# Shaping an antibody against a zinc-ribbon protein

The target is a bacterial transposase zinc-ribbon domain-containing protein. Its binding site consists mostly of loops, where cysteines and glycines lie among charged and hydrophobic side chains.

Target sequence: MSLVRENLLSRLNYTPYCGGECCKVMPRTSFNGSQFQCSSCGWVSRFEPEFIETYISRQEQLRKEQE

Starting antibody Fv: VH: EVQLVESGGGLVQPGGSLRLSCAASGFPFSKFAMNWVRQAPGKGLEWVGEILQKAYSSTTHYAESVKGRFTISRDDSKNSLYLQMNSLKTEDTAVYYCARLSSGPYLINGKYINIAPWGQGTTVTVSS VL: DIVMTQTPLSLSVTPGQPASISCKSSQSVVRGGGYTHLNWVLQKPGQSPQRLIYEVSNRDSGVPDRFSGSGSGTDFTLKISRVEAEDVGVYYCMQSLGDTTFGQGTKLEIK

Structure prediction before any mutation:
Amino acid sequence: MSLVRENLLSRLNYTPYCGGECCKVMPRTSFNGSQFQCSSCGWVSRFEPEFIETYISRQEQLRKEQE
Amino acid sequence: EVQLVESGGGLVQPGGSLRLSCAASGFPFSKFAMNWVRQAPGKGLEWVGEILQKAYSSTTHYAESVKGRFTISRDDSKNSLYLQMNSLKTEDTAVYYCARLSSGPYLINGKYINIAPWGQGTTVTVSS
Amino acid sequence: DIVMTQTPLSLSVTPGQPASISCKSSQSVVRGGGYTHLNWVLQKPGQSPQRLIYEVSNRDSGVPDRFSGSGSGTDFTLKISRVEAEDVGVYYCMQSLGDTTFGQGTKLEIK
């Protein structure tokens, strides 16, 4: 599992950097409900649907752990 | 229909100048970096340079072989990319392509866009 | 600049047989965040180049599944499981981590 995938599942509100043309300035993407999207250029990640389901569950778990 | 159409090629003497144009349609041109790539007769592809989108100040980068002689510009209002070539040499003889060399899918206005179009090319011949 | 080295530079293949093209970069083409900016481009005879595979292994729309890309770091491979006549042309690997550079090209011909 890549470091990016490990951080996505273990760090609250962690998002990957943009993978498109704007990667040179390394903006963070935001989660759009199904994938991670760059607001600058529109680049969209391509994680497997099962990984996205796990990400959603892990983020909810991490959020509860901070309460 | 996504299209890139180059124009402005021709025959020019060494030391001369020529301006190439590329008309883009069918995608949000202003959101993407654009590139010039050339191919000398019987040779492989050689990147010439890029111009980034306005969001990144339209910053340009050039191959060392053309730096100082070629200038890339863009006009987002006309969906157009330009290559100004000065101090031309015989080794600049090539077919010149404009291209969007971006990778990965994009989501713009609720639509996925995952294309990397190349134009048909325009021929520049530098000879005495 | 990142130098892209392809081997072989020429390939003559009997139809139905596999083909494999190697692309090696002079330094890593994996950027921060783990994305690999390695694409494969095909130029068929008399045509403009066209993207075949993006980000190592993702086939463009309309590309047959007999094409596959693989690799990591500095070593990448394009494979064609069963070569067909329509596959003739010149294959280029390219990177865009830094200023874009292309491999020398590999000419695929039918025996």

Antibody residues are labelled VH or VL and numbered sequentially along each chain. All structures, and all judgments of how a mutation affects binding, come from computation rather than measurement. Each variant is built on and compared with the baseline, the best design so far.

## CDR-H3 and its surroundings

We begin with VH P105L. This CDR-H3 proline forms a backbone hydrogen bond with target V44 and rests against target R46. When leucine is introduced, predicted binding improves. Both contacts persist, so the gain may reflect a better side-chain fit or release from proline's backbone constraint. The mutation joins the baseline.

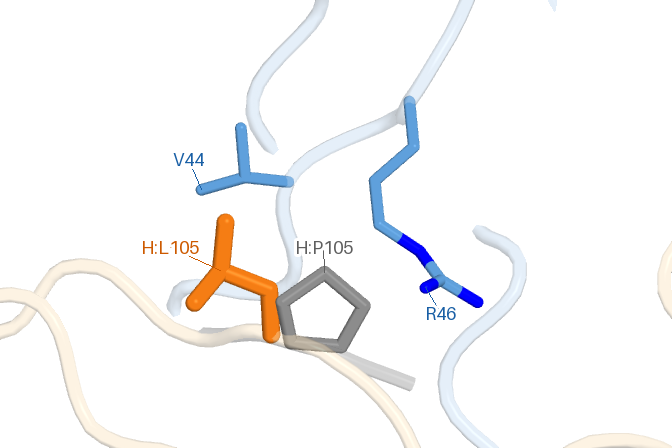
VH P105L is shown with the old side chain in gray, the new one in orange, and target V44 and R46 in blue. Dashes in these pictures mark polar contacts in a single prediction; only those that persist from model to model count as bonds in the text.

VH S102Y/L105V changes that leucine along with a serine that hydrogen bonds to target E21. In silico, the pair should leave affinity about the same. Valine keeps the contacts with target V44 and R46, while tyrosine lies against target E21 and C22 without the hydrogen bond. Added packing may offset the lost bond. The baseline stays.

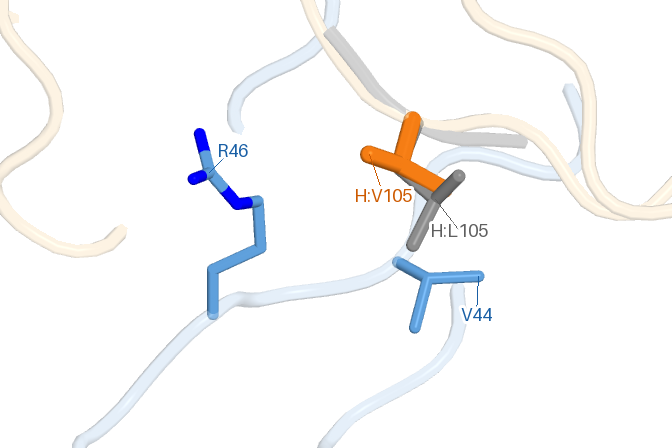
VH L105V is shown beside target V44 and R46.

In VH I115D/VL S96A, the CDR-H3 isoleucine has no stable target contact and the CDR-L3 serine only grazes target E21. Our model suggests that the pair enhances recognition. Neither new residue engages the target steadily. Elsewhere, VL Y35 gains contact with target C18, while VH S102 and VH Y112 lose packing against target E21 and V44, respectively. The benefit is probably indirect, and both mutations are carried forward.

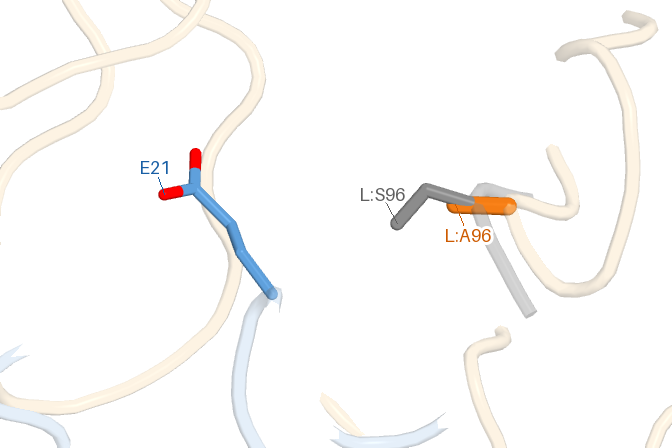
VL S96A is shown beside target E21.

VH L105P/D115I restores two starting residues, replacing the leucine against target V44 and R46 and an aspartate with no lasting contact. When these reversions enter the baseline, predicted binding declines sharply. No reliable binding pose emerges, so contacts cannot explain the drop. At least one of the replaced residues seems important in this background, and both are retained.

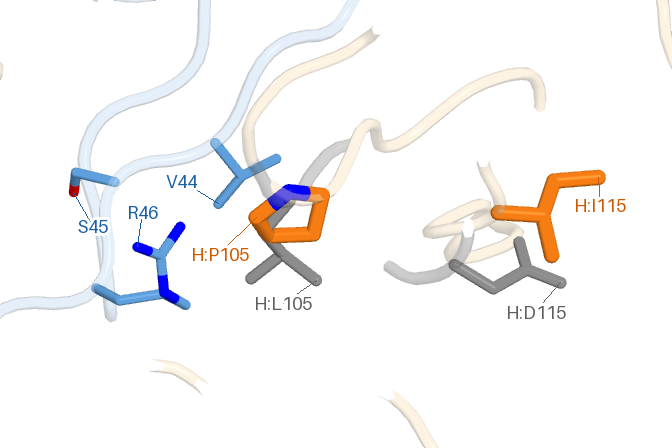
VH L105P/D115I is shown with target V44, S45 and R46.

VH L105K/L107K replaces two leucines. The first meets target V44 and R46; the second touches target Q37 and pairs its backbone with target G42. In silico, the lysines should lower affinity greatly. The complex cannot be placed with confidence. Positive charge may suit this stretch poorly, especially beside target R46, and the leucines stay.

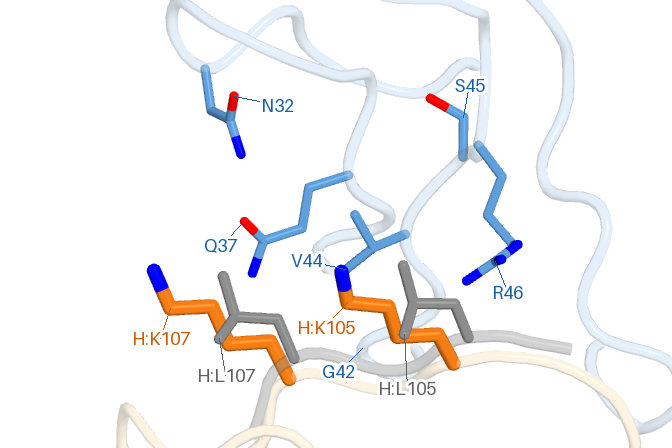
VH L105K/L107K is shown with target residues including Q37, G42, V44 and R46.

Next comes VH Y106F/I108F. The tyrosine lies across target C41, G42 and W43, while the isoleucine just brushes C41. Our model suggests that the pair severely hinders recognition, and it is set aside. No dependable pose remains. The missing hydroxyl, the added bulk at VH 108, or both could be responsible.

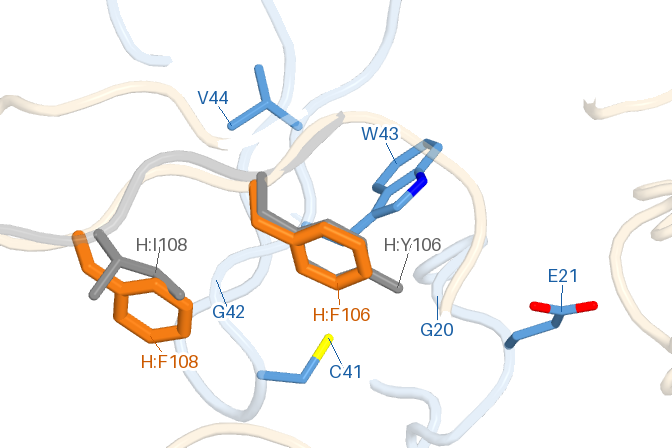
VH Y106F/I108F is shown with target G20, E21 and C41 through V44.

## Around the cysteine-bearing loops

VH Y56M/S102Y alters a CDR-H2 tyrosine that lightly touches target C22, S40 and C41, and the serine that now only grazes target E21. With both introduced, modelled binding declines. Methionine meets target C23 and the new tyrosine meets target C22. Despite further new contacts, VL Y35 loses its hydrogen bond to the target Y17 backbone and its packing on C18. That loss may outweigh the gains, and the baseline stands.

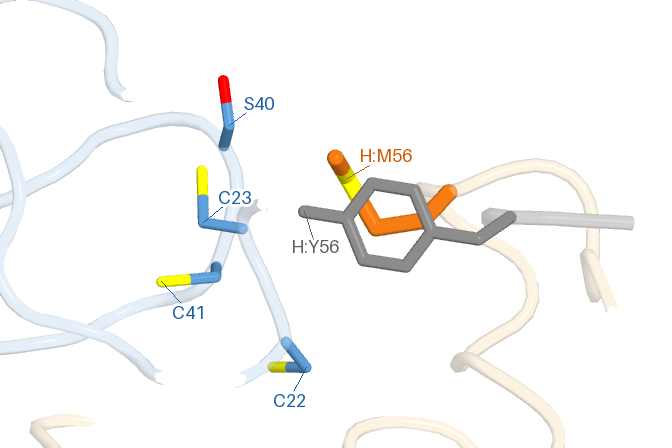
VH Y56M is shown with target C22, C23, S40 and C41.

VH L107I/VL Y35N changes the leucine at target Q37 and G42, and the CDR-L1 tyrosine that bonds to target Y17 and covers C18, G19 and W43. In silico, this variant should lower affinity. Isoleucine keeps the backbone bond but packs against target V44 instead of Q37. Asparagine bonds to the target G19 backbone and still touches W43, but appears too short to reach Y17 and C18. Either shift could matter, and neither mutation is kept.

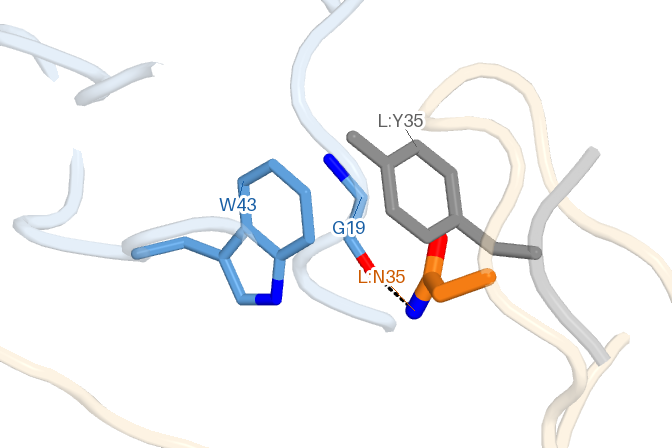
VL Y35N is shown with target G19 and W43, with the old binder laid onto the new pose.

In VH L105I/VL E55Y, the outgoing leucine contacts target V44 and R46, and the CDR-L2 glutamate skims target G19 and W43. Our model suggests that the combination hinders recognition. The tyrosine hydrogen bonds to target G19 and W43, and VH E50 gains a salt bridge to target K24. However, isoleucine loses packing on target V44, and VL Y35 lets go of target Y17 and C18. The new polar contacts apparently fail to compensate, so the baseline stays.

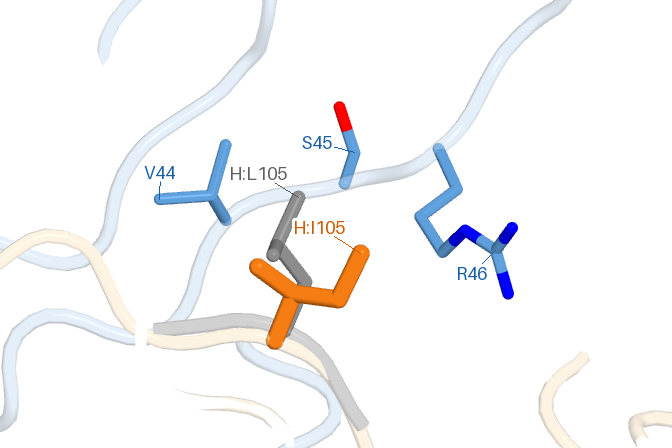
VH L105I is shown with target V44, S45 and R46.

VH Y106I changes only the tyrosine spanning target C41, G42 and W43. When isoleucine takes its place, predicted binding falls steeply, with no trustworthy pose. Hydrophobicity alone seems insufficient: a flat ring can lie over a glycine backbone in a way that a branched chain cannot. Tyrosine is retained.

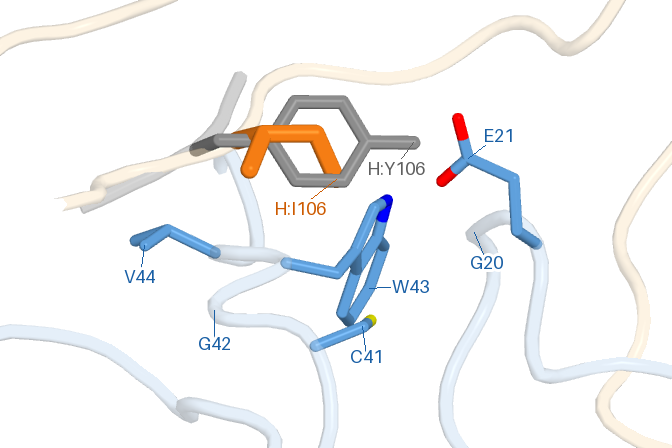
VH Y106I is shown with target G20, E21 and C41 through V44.

VL R31H/Y35S replaces a CDR-L1 arginine bonded to the target C23 backbone, plus the tyrosine contacting target Y17, C18, G19 and W43. In silico, the pair should lower affinity substantially. Histidine bonds to the target C18 backbone and touches G19 and M26, while serine offers only a bond to the target G19 backbone. Lost aromatic coverage is a plausible cause, though the arginine's share is unresolved. The variant is dropped.

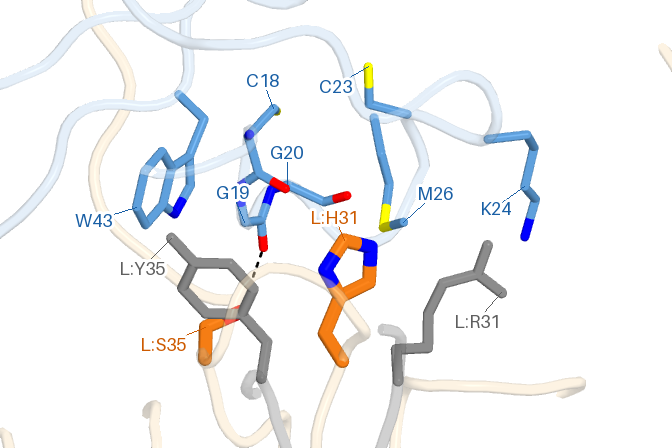
VL R31H/Y35S is shown with target residues including C18, G19, C23, M26 and W43.

## CDR-H2 and CDR-L2

VH Q53N/VL N58D changes one residue in each of these loops, neither in steady contact with the target. Our model suggests that the pair enhances recognition. VH N53 packs against target C22 and bonds to the S40 backbone, while VL D58 forms a salt bridge with target R46. Nearby, VH E50, L52 and A55 gain contacts with target K24, C22 and S40, respectively. Closer CDR-H2 packing and better charge pairing may both contribute. Both mutations join the baseline.

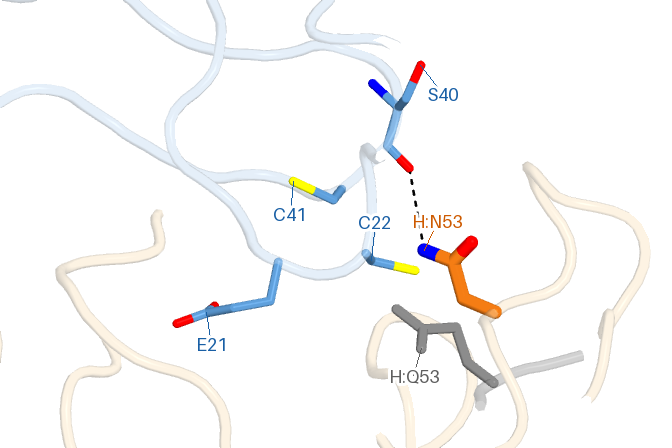
VH Q53N is shown with target E21, C22, S40 and C41.

VH Y56L replaces a tyrosine now resting on target C22, C23 and S40. When leucine is introduced, predicted binding holds roughly steady. Leucine touches only target C22, and VL R31 loses contacts with target C18, G19 and C23. These lost interactions appear dispensable here, but with no gain the baseline is unchanged.

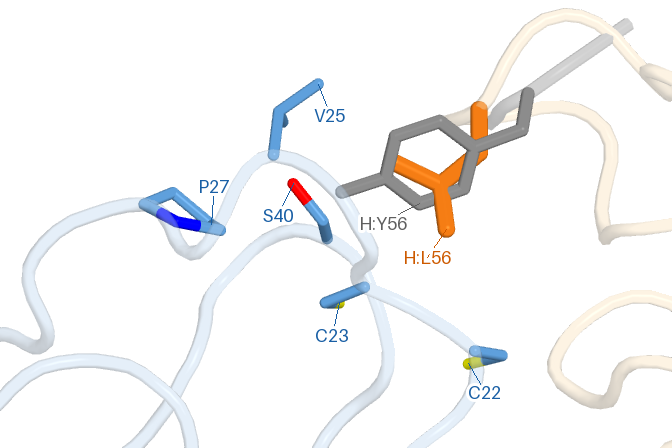
VH Y56L is shown with target C22, C23, V25, P27 and S40.

## Around target E21 and K24

In VH Y106S/I108W, the tyrosine being replaced hydrogen bonds to target E21 and covers C41, G42 and W43. The isoleucine lightly contacts target C41 and G42. In silico, the pair should greatly weaken affinity. No convincing pose is found, and the variant is discarded. A large ring at VH 108 apparently cannot stand in for the tyrosine, and may itself be disruptive.

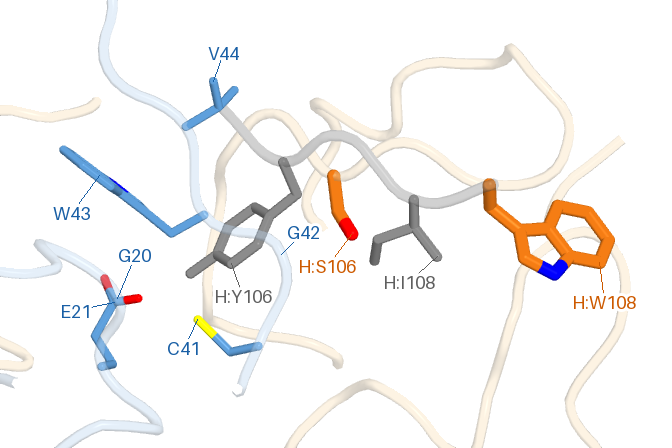
VH Y106S/I108W is laid onto the earlier design's pose, with target G20, E21 and C41 through V44.

VH S102A removes the hydroxyl from a serine in marginal contact with target E21. Our model suggests that recognition is essentially unaffected. Alanine likewise grazes target E21, which gains packing from VL A96 but loses its hydrogen bond to VH Y106. Neither that bond nor the serine hydroxyl seems essential. The baseline keeps serine.

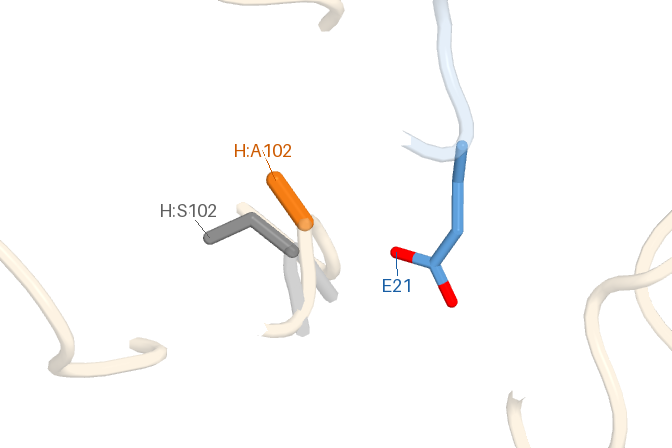
VH S102A is shown beside target E21.

VH S102H replaces the same serine at the edge of target E21. With histidine in place, predicted binding declines. Its backbone bonds to target E21, and the changes at VL A96 and VH Y106 recur. In addition, VH L107 loses packing on target V44 and VL Y35 loses its bond to target Y17. These wider shifts may explain the cost better than size alone, since tyrosine here is tolerated alongside VH L105V. Serine stays.

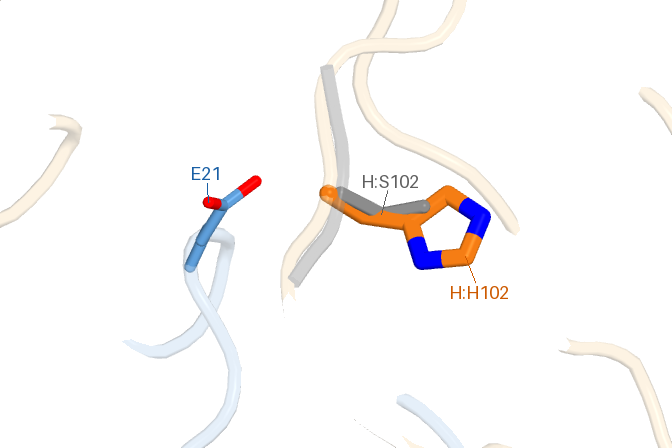
VH S102H is shown beside target E21.

VH E50W/VL H37L replaces the CDR-H2 glutamate salt-bridged to target K24, and a CDR-L1 histidine that bonds to the target G19 backbone and touches G19 and E21. In silico, the pair should not appreciably alter affinity. Tryptophan packs against target K24, while leucine scarcely reaches target G19. Packing along the lysine may balance the lost polar contacts. Neither mutation is adopted.

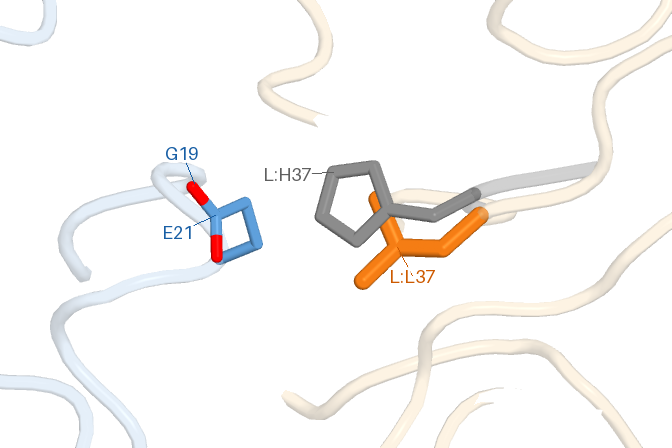
VL H37L is shown with target G19 and E21.

## The whole interface

The best design carries VH Q53N/P105L/I115D and VL N58D/S96A. It is predicted to bind far better than the start, with moderate confidence in the modelled interface.

Final sequence: VH: EVQLVESGGGLVQPGGSLRLSCAASGFPFSKFAMNWVRQAPGKGLEWVGEILNKAYSSTTHYAESVKGRFTISRDDSKNSLYLQMNSLKTEDTAVYYCARLSSGLYLINGKYINDAPWGQGTTVTVSS VL: DIVMTQTPLSLSVTPGQPASISCKSSQSVVRGGGYTHLNWVLQKPGQSPQRLIYEVSDRDSGVPDRFSGSGSGTDFTLKISRVEAEDVGVYYCMQALGDTTFGQGTKLEIK

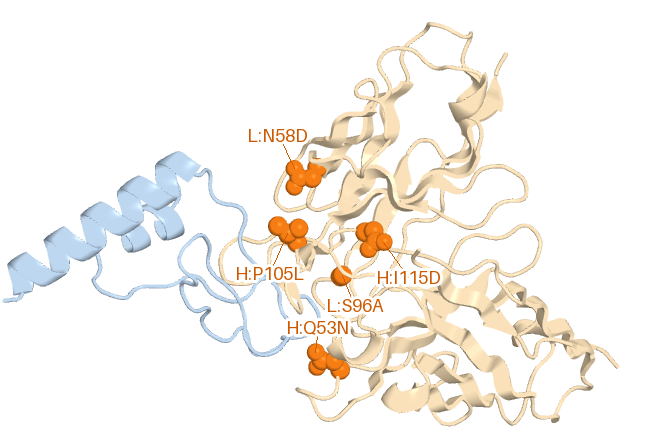
The final complex shows the target in pale blue, the binder in pale orange, and side chains that differ from the start as orange spheres.

The predictions favor a CDR-H3 core of VH L105, Y106 and L107. The leucines pair their backbones with target V44 and G42 and add nonpolar packing, while the tyrosine ring covers target C41 through W43. They also favor tyrosine at VL 35, spanning target G19 and W43. Loss of its bond to the target Y17 backbone repeatedly accompanies weaker predicted binding.

Around this core, the favored design places a short amide at VH 53 near target C22 and S40, and an acid at VL 58 against target R46. Their benefit is known only as a pair, as is that of VH D115 and VL A96. VH 56 accepts tyrosine or leucine, and VH 102 accepts serine or alanine.

The predictions argue against replacing VH Y106, flanking it with lysines, or putting proline at VH 105 or histidine at VH 102. Shrinking VL Y35 also looks unfavorable, although that evidence comes only from paired mutations.